User: The target is a DUF3375 family protein from Cyanophyceae, possibly just one domain of it: MDHEKIKYELDTSPTLKLFRKGNAALILSFLYDQFKKTQRVSLSQIDLESRLGDYLEYLQDLEPNTYPQKPKDYLNEWCEDRLLRKTFDSNSDEPVFTLTPETEKAIAWLEDLQQKDEFVGTESRFLQTSINKLFKITGYRVTISQQAF
The starting nanobody, numbered sequentially like the target, is: QVQLQESGGGLVQAGGSLRLSCTVSGRIPEFSIMGWFRQAAGKGREFVAAMRVRGNRTYHTDSVKGRFTISKDSAKNTMYLQMNSLKPEDTAVYYCAHDRSPFGPKSEEDYDNWGQGTQVTVSS

Computed backbone of the complex, before any changes:
Amino acid sequence: MDHEKIKYELDTSPTLKLFRKGNAALILSFLYDQFKKTQRVSLSQIDLESRLGDYLEYLQDLEPNTYPQKPKDYLNEWCEDRLLRKTFDSNSDEPVFTLTPETEKAIAWLEDLQQKDEFVGTESRFLQTSINKLFKITGYRVTISQQAF
Amino acid sequence: QVQLQESGGGLVQAGGSLRLSCTVSGRIPEFSIMGWFRQAAGKGREFVAAMRVRGNRTYHTDSVKGRFTISKDSAKNTMYLQMNSLKPEDTAVYYCAHDRSPFGPKSEEDYDNWGQGTQVTVSS
């Protein structure tokens, strides 16, 4: 896979773009808990807005001005970014949300990385080095990639 | 592995006060939530109050706002529910609970550790 193919994926993949977002920690922590930890396939907009609102208020108490948007605005943004899919139940006007496959991939990759961090000893040191390189590429990627051009 | 033990329940006249305690054993994650729920006879378990372990944010169901106060004493590893101006409608088994995540302070289904409960009876 050559430089141009890699650049294309980094610029267009919702999965890779998620890791490059300044608020990736908010998005990944919230969506992981709401969908993967509880094994929920879909959640109503009312539930997600209430839970995200409680979480945002808490985070803002700890660090003011960190995440200033309203819950509904974040949910809409995540749909536009192809991280969530919004649909309607035939029996209700209440929208429901599901993870996109692209977000499922991001969360699965993080879960895999977390499991490897539980290793101890020399083998764990080798795995940690590989994980740190990947984190530098994904979490620091914009800066390193721009410098390489 | 968090273990929870409630105490302080009992019989009290309407208008009276009680203070429930929830003693916690084990390590509590700092971004977790502690809550109080109650179950009246023949009814489902309902949210009463919750607090975040880190910070000062608290939550109360509307029917107890101004009457119940949730607090903690970190030195004693204990959460409290101060219940004032008690009404017969407050009669229930009260449970303390712990949610390992920073999400869903009001939702019973998000709490994964529960105490055994303590009976509160408010006579008219």

Advisor: All structures and binding effects here are computed rather than measured, and may be mistaken.

User: What does R to K at binder position 52 do?

Advisor: Predicted binding is much weaker. R52, in CDR2, hydrogen-bonds to the target's D54 backbone and rests against its Y58. Lysine keeps the charge but yields no reliable pose, so charge alone seems insufficient.

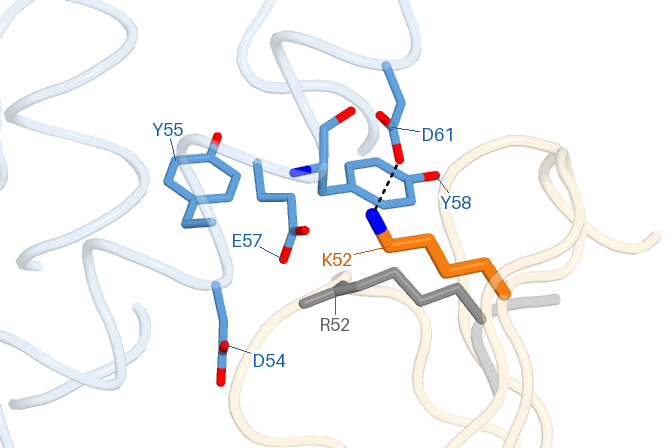
R to K at 52 near target D54 and Y58, with the old side chain gray, the new orange and target residues blue. Throughout, dashed lines are the polar contacts of just the one model drawn; the text counts only contacts that most of the models share.

User: What about F to L at 31, Y to D at 59 and D to N at 110?

Advisor: This variant is a far poorer predicted binder. Originally, F31 in CDR1 lies against target Y58 and L62, Y59 against target D54, and D110 pairs with target R51. No dependable pose emerges, and the substitutions' effects cannot be separated.

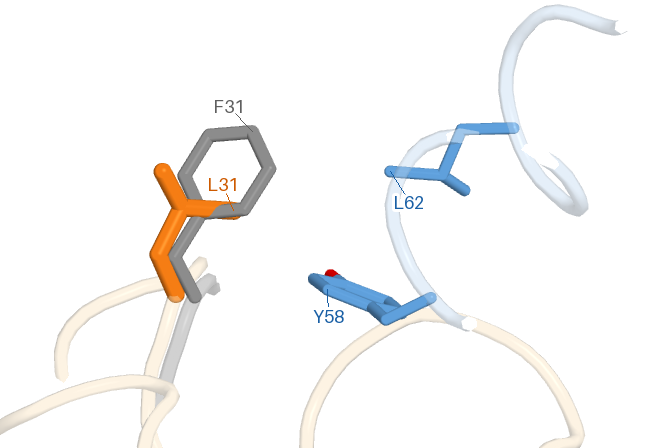
F to L at 31 beside target Y58 and L62, overlaid on the earlier pose.

User: And S to Y at 107, in CDR3?

Advisor: Predicted binding is stronger, making this the incumbent. Serine only grazes target R51, whereas tyrosine packs against it and hydrogen-bonds to target S50, probably thanks to its longer reach. Elsewhere, binder D112 gains a salt bridge to target K37, while binder R54 leaves target L62.

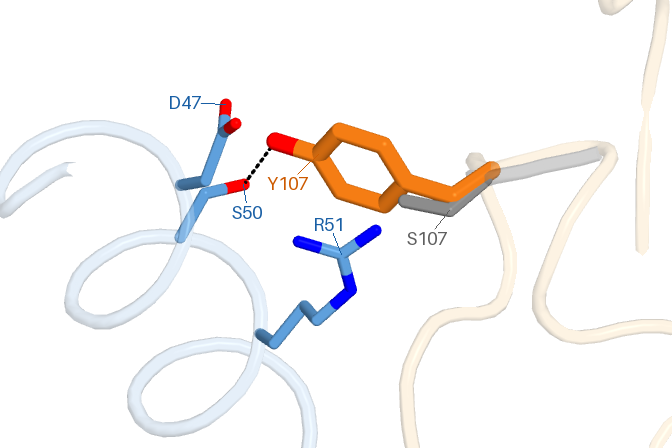
S to Y at 107 near target D47, S50 and R51, with the old binder overlaid on the new pose.

User: Next, R to F at 27, R to K at 52 and K to E at 106?

Advisor: The combination is predicted to destabilize the complex greatly, leaving its pose uncertain. R27 contacts target Q146 and Q147, and K106 pairs with target D54, which glutamate could repel. However, K52 was already damaging alone.

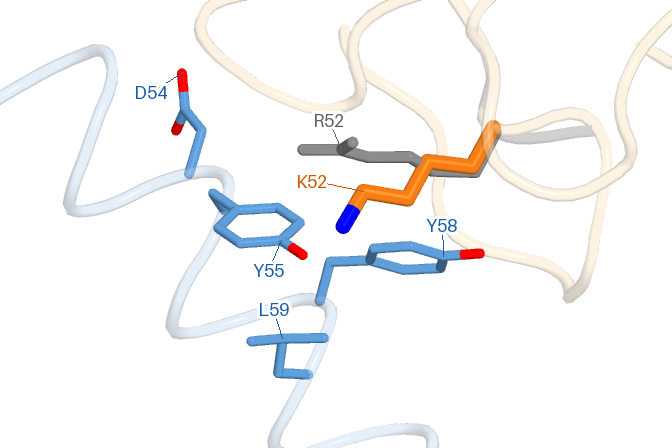
R to K at 52 near target D54 and Y58, overlaid on the earlier pose.

User: How does E to D at 109 fare?

Advisor: It gives a better predicted binder and is carried forward. The shorter CDR3 side chain loses its salt bridge to target R51 and only brushes target R40, while binder Y107 gains packing and a hydrogen bond with target D47. The loop may settle better, but position 109's own contacts don't explain the gain.

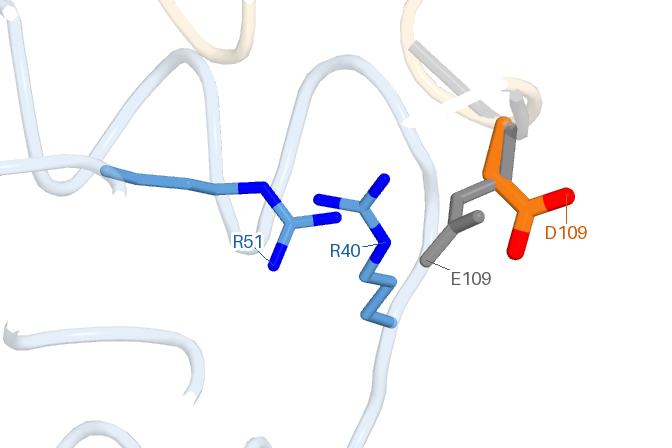
E to D at 109 beside target R40 and R51.

User: What of P to F at 29, P to F at 102 and D to E at 110?

Advisor: Predicted binding is far weaker, with no credible pose. In the incumbent, P29 touches target G139, P102 sits against target Y55 and T138, and D110 bonds to target Q34, R40 and R51. Replacing prolines with bulky rings may distort the loops.

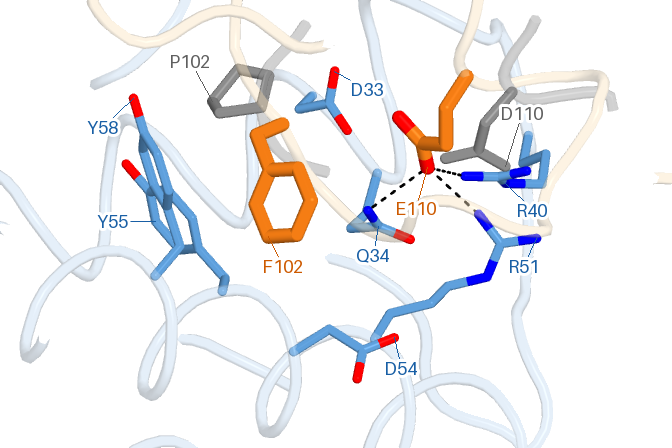
D to E at 110 and P to F at 102, with target Q34, R40, R51 and Y55.

User: Y to R at 59, F to Y at 103 and D to Q at 112?

Advisor: Together they are predicted to destabilize the complex severely, and no trustworthy pose remains. Y59 packs against target D54 and bonds to its backbone, F103 nestles among target S29, F30, D33, Y55 and T138, and D112 skims target K37. An added hydroxyl might crowd position 103, though that isn't tested alone.

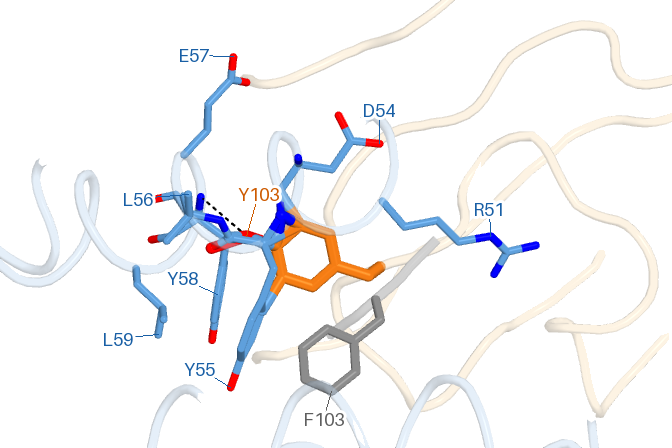
F to Y at 103 with target D54, Y55 and Y58.

User: What happens with R to D at 57?

Advisor: The variant is a much poorer predicted binder. R57, in CDR2, forms salt bridges with target E57 and D61, an acidic patch that would be expected to repel aspartate. The nanobody docks differently, with D57 pairing with target R51 but lying near the like-charged D47.

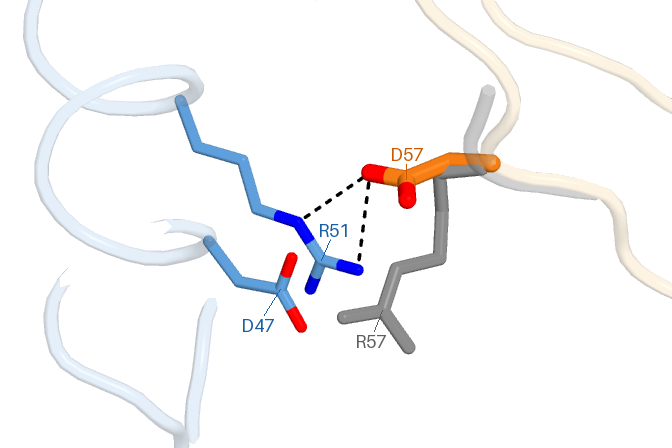
R to D at 57 near target D47 and R51, with the old binder overlaid on the new pose.

User: And E to D at 30, R to Y at 52 and Y to K at 107?

Advisor: Much weaker binding is predicted, without a dependable pose. E30 touches target Q147, R52 contacts target D54 and Y58, and Y107 engages target D47, S50 and R51. Lysine beside R51 could be unfavorable, but the cause isn't isolated.

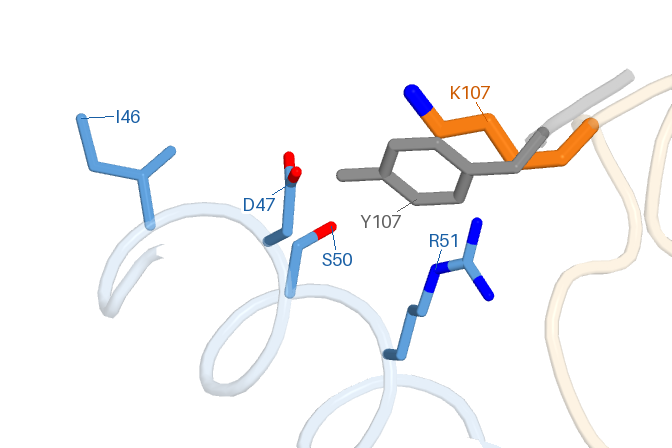
Y to K at 107 near target D47, S50 and R51.

User: How about R to Y at 52, R to G at 100 and F to I at 103?

Advisor: This set is predicted to stabilize the complex and becomes the incumbent. Y52 gives up the backbone hydrogen bond but stays against target Y58, so arginine is not essential. G100 drops faint contacts with target K37 and T138, and the smaller I103 keeps target F30, D33 and Y55.

Binder S101 now hydrogen-bonds to target K37 and P102 reaches target Y58, while framework contacts with target F149 disappear. CDR3 may fit more closely, though no single substitution can be credited.

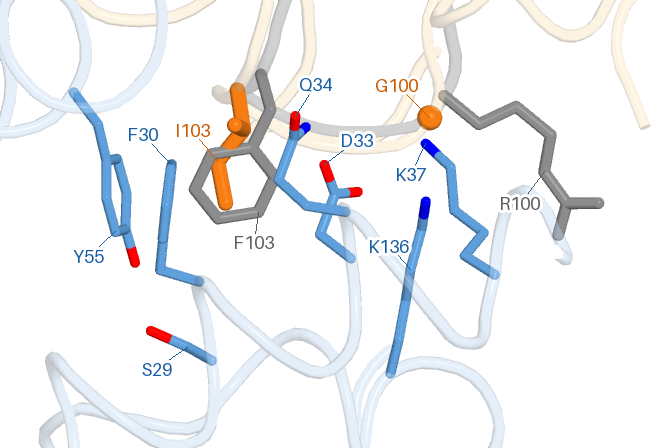
F to I at 103 and R to G at 100, with target F30, D33, K37 and Y55.

User: N to D at 56, D to N at 99 and D to T at 110?

Advisor: Predicted binding is stronger, so all three are kept. Position 56 has no stable contact either way, and N99 trades a salt bridge with target K37 for a hydrogen bond. T110 gives up salt bridges to target R40 and R51 but removes a negative charge near target D33. The pose shifts and binder D109 takes over both arginines, so reduced acidic crowding may contribute.

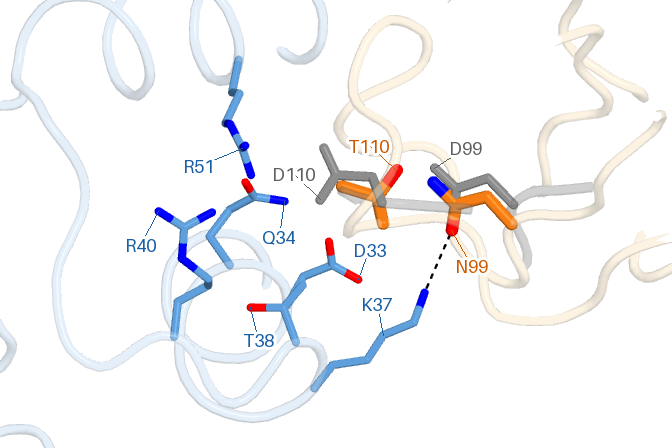
D to T at 110 and D to N at 99, with target D33, K37, R40 and R51.

User: What about F to I at 31, R to Y at 57 and K to F at 106?

Advisor: The result is a far poorer predicted binder, with no reliable pose. It removes the ring lying on target Y58 and L62, along with the positive charges paired with target E57, D61 and D54. Any of these losses could matter.

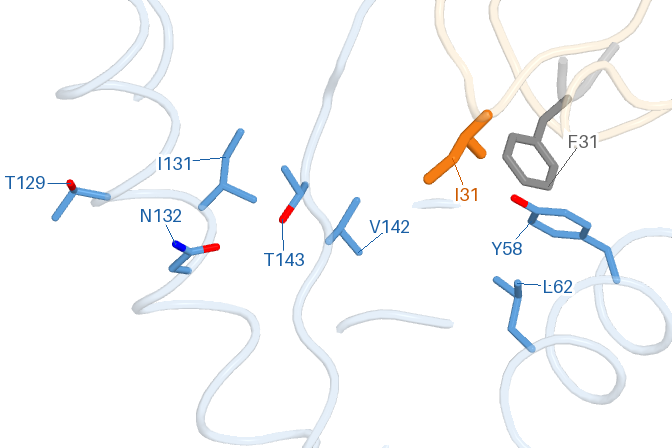
F to I at 31 with target Y58 and L62.

User: And D to N at 109?

Advisor: Predicted binding is weaker. Aspartate's salt bridges with target R40 and R51 give way to glancing contacts, and binder I103 loses target Q34. Since asparagine is similar in size, the missing charge is the likely cause.

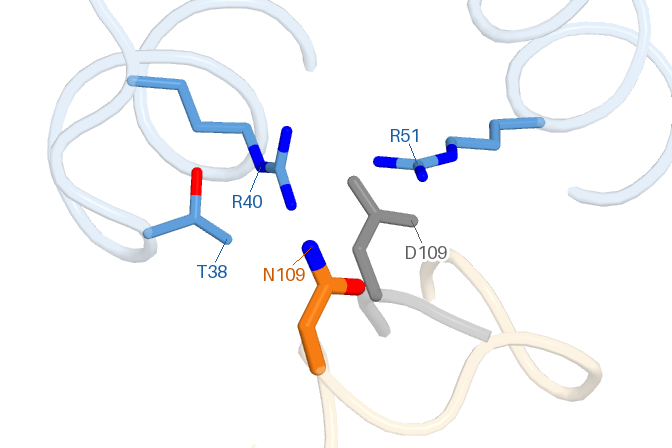
D to N at 109 beside target T38, R40 and R51.

User: Y to R at 52, I to F at 103 and D to E at 109?

Advisor: Restoring these starting residues is predicted to destabilize the complex greatly. R52 regains the target's D54 backbone, E109 holds both target arginines, and F103 exchanges target F30 and Q34 for S29 and T138. Binder F31 loses target Y58 and L62, and binder R54 its backbone bond to Y58. The bulkier set may loosen that side of the interface.

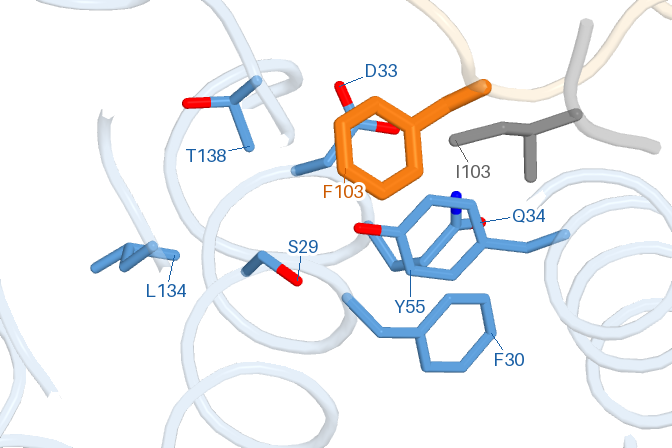
I to F at 103 among target S29, F30, D33, Y55 and T138.

User: What of Y to F at 52, R to N at 57 and Y to G at 107?

Advisor: This is a poorer predicted binder. F52 still lies against target Y58, but N57 lacks the salt bridges to target E57 and D61, and G107 loses target S50 and scarcely reaches R51. The pose shifts, and binder F31 and R54 lose their contacts with Y58. Earlier single substitutions suggest that 57 and 107 contribute to the decline.

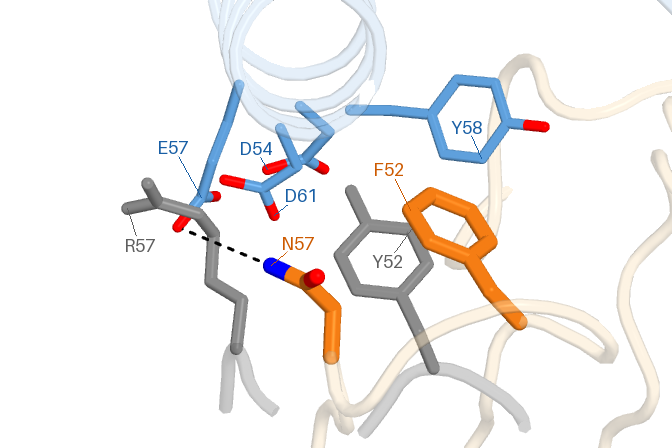
R to N at 57 and Y to F at 52, with target E57, Y58 and D61.

User: Which design is best overall, and what does this target want?

Advisor: The best, a far better predicted binder than the start, carries Y52, D56, N99, G100, I103, Y107, D109 and T110: QVQLQESGGGLVQAGGSLRLSCTVSGRIPEFSIMGWFRQAAGKGREFVAAMYVRGDRTYHTDSVKGRFTISKDSAKNTMYLQMNSLKPEDTAVYYCAHNGSPIGPKYEDTYDNWGQGTQVTVSS

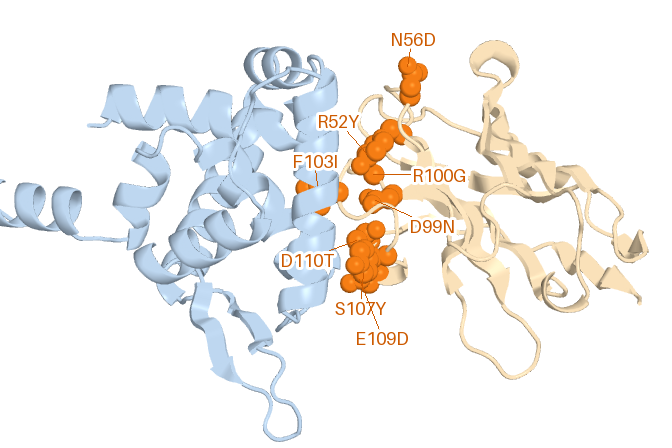
The final complex, with the target pale blue, the binder pale orange and changed side chains as orange spheres.

The predictions favor matching charges along a mostly helical surface: binder R57 against target E57 and D61, and a short acid at 109 against target R40 and R51. They also favor tyrosine at 107, reaching target S50 and R51.

Other preferences rest on combined substitutions and are less certain. These are binder rings at 31 and 52 around target Y58, isoleucine at 103 against target F30 and Y55, lysine at 106 for target D54, and neutral polar residues at 99 and 110 near target K37.

The predictions disfavor an acid at 57, lysine at 52, neutralizing 109 once it pairs with both arginines, and restoring R52, F103 and E109 together.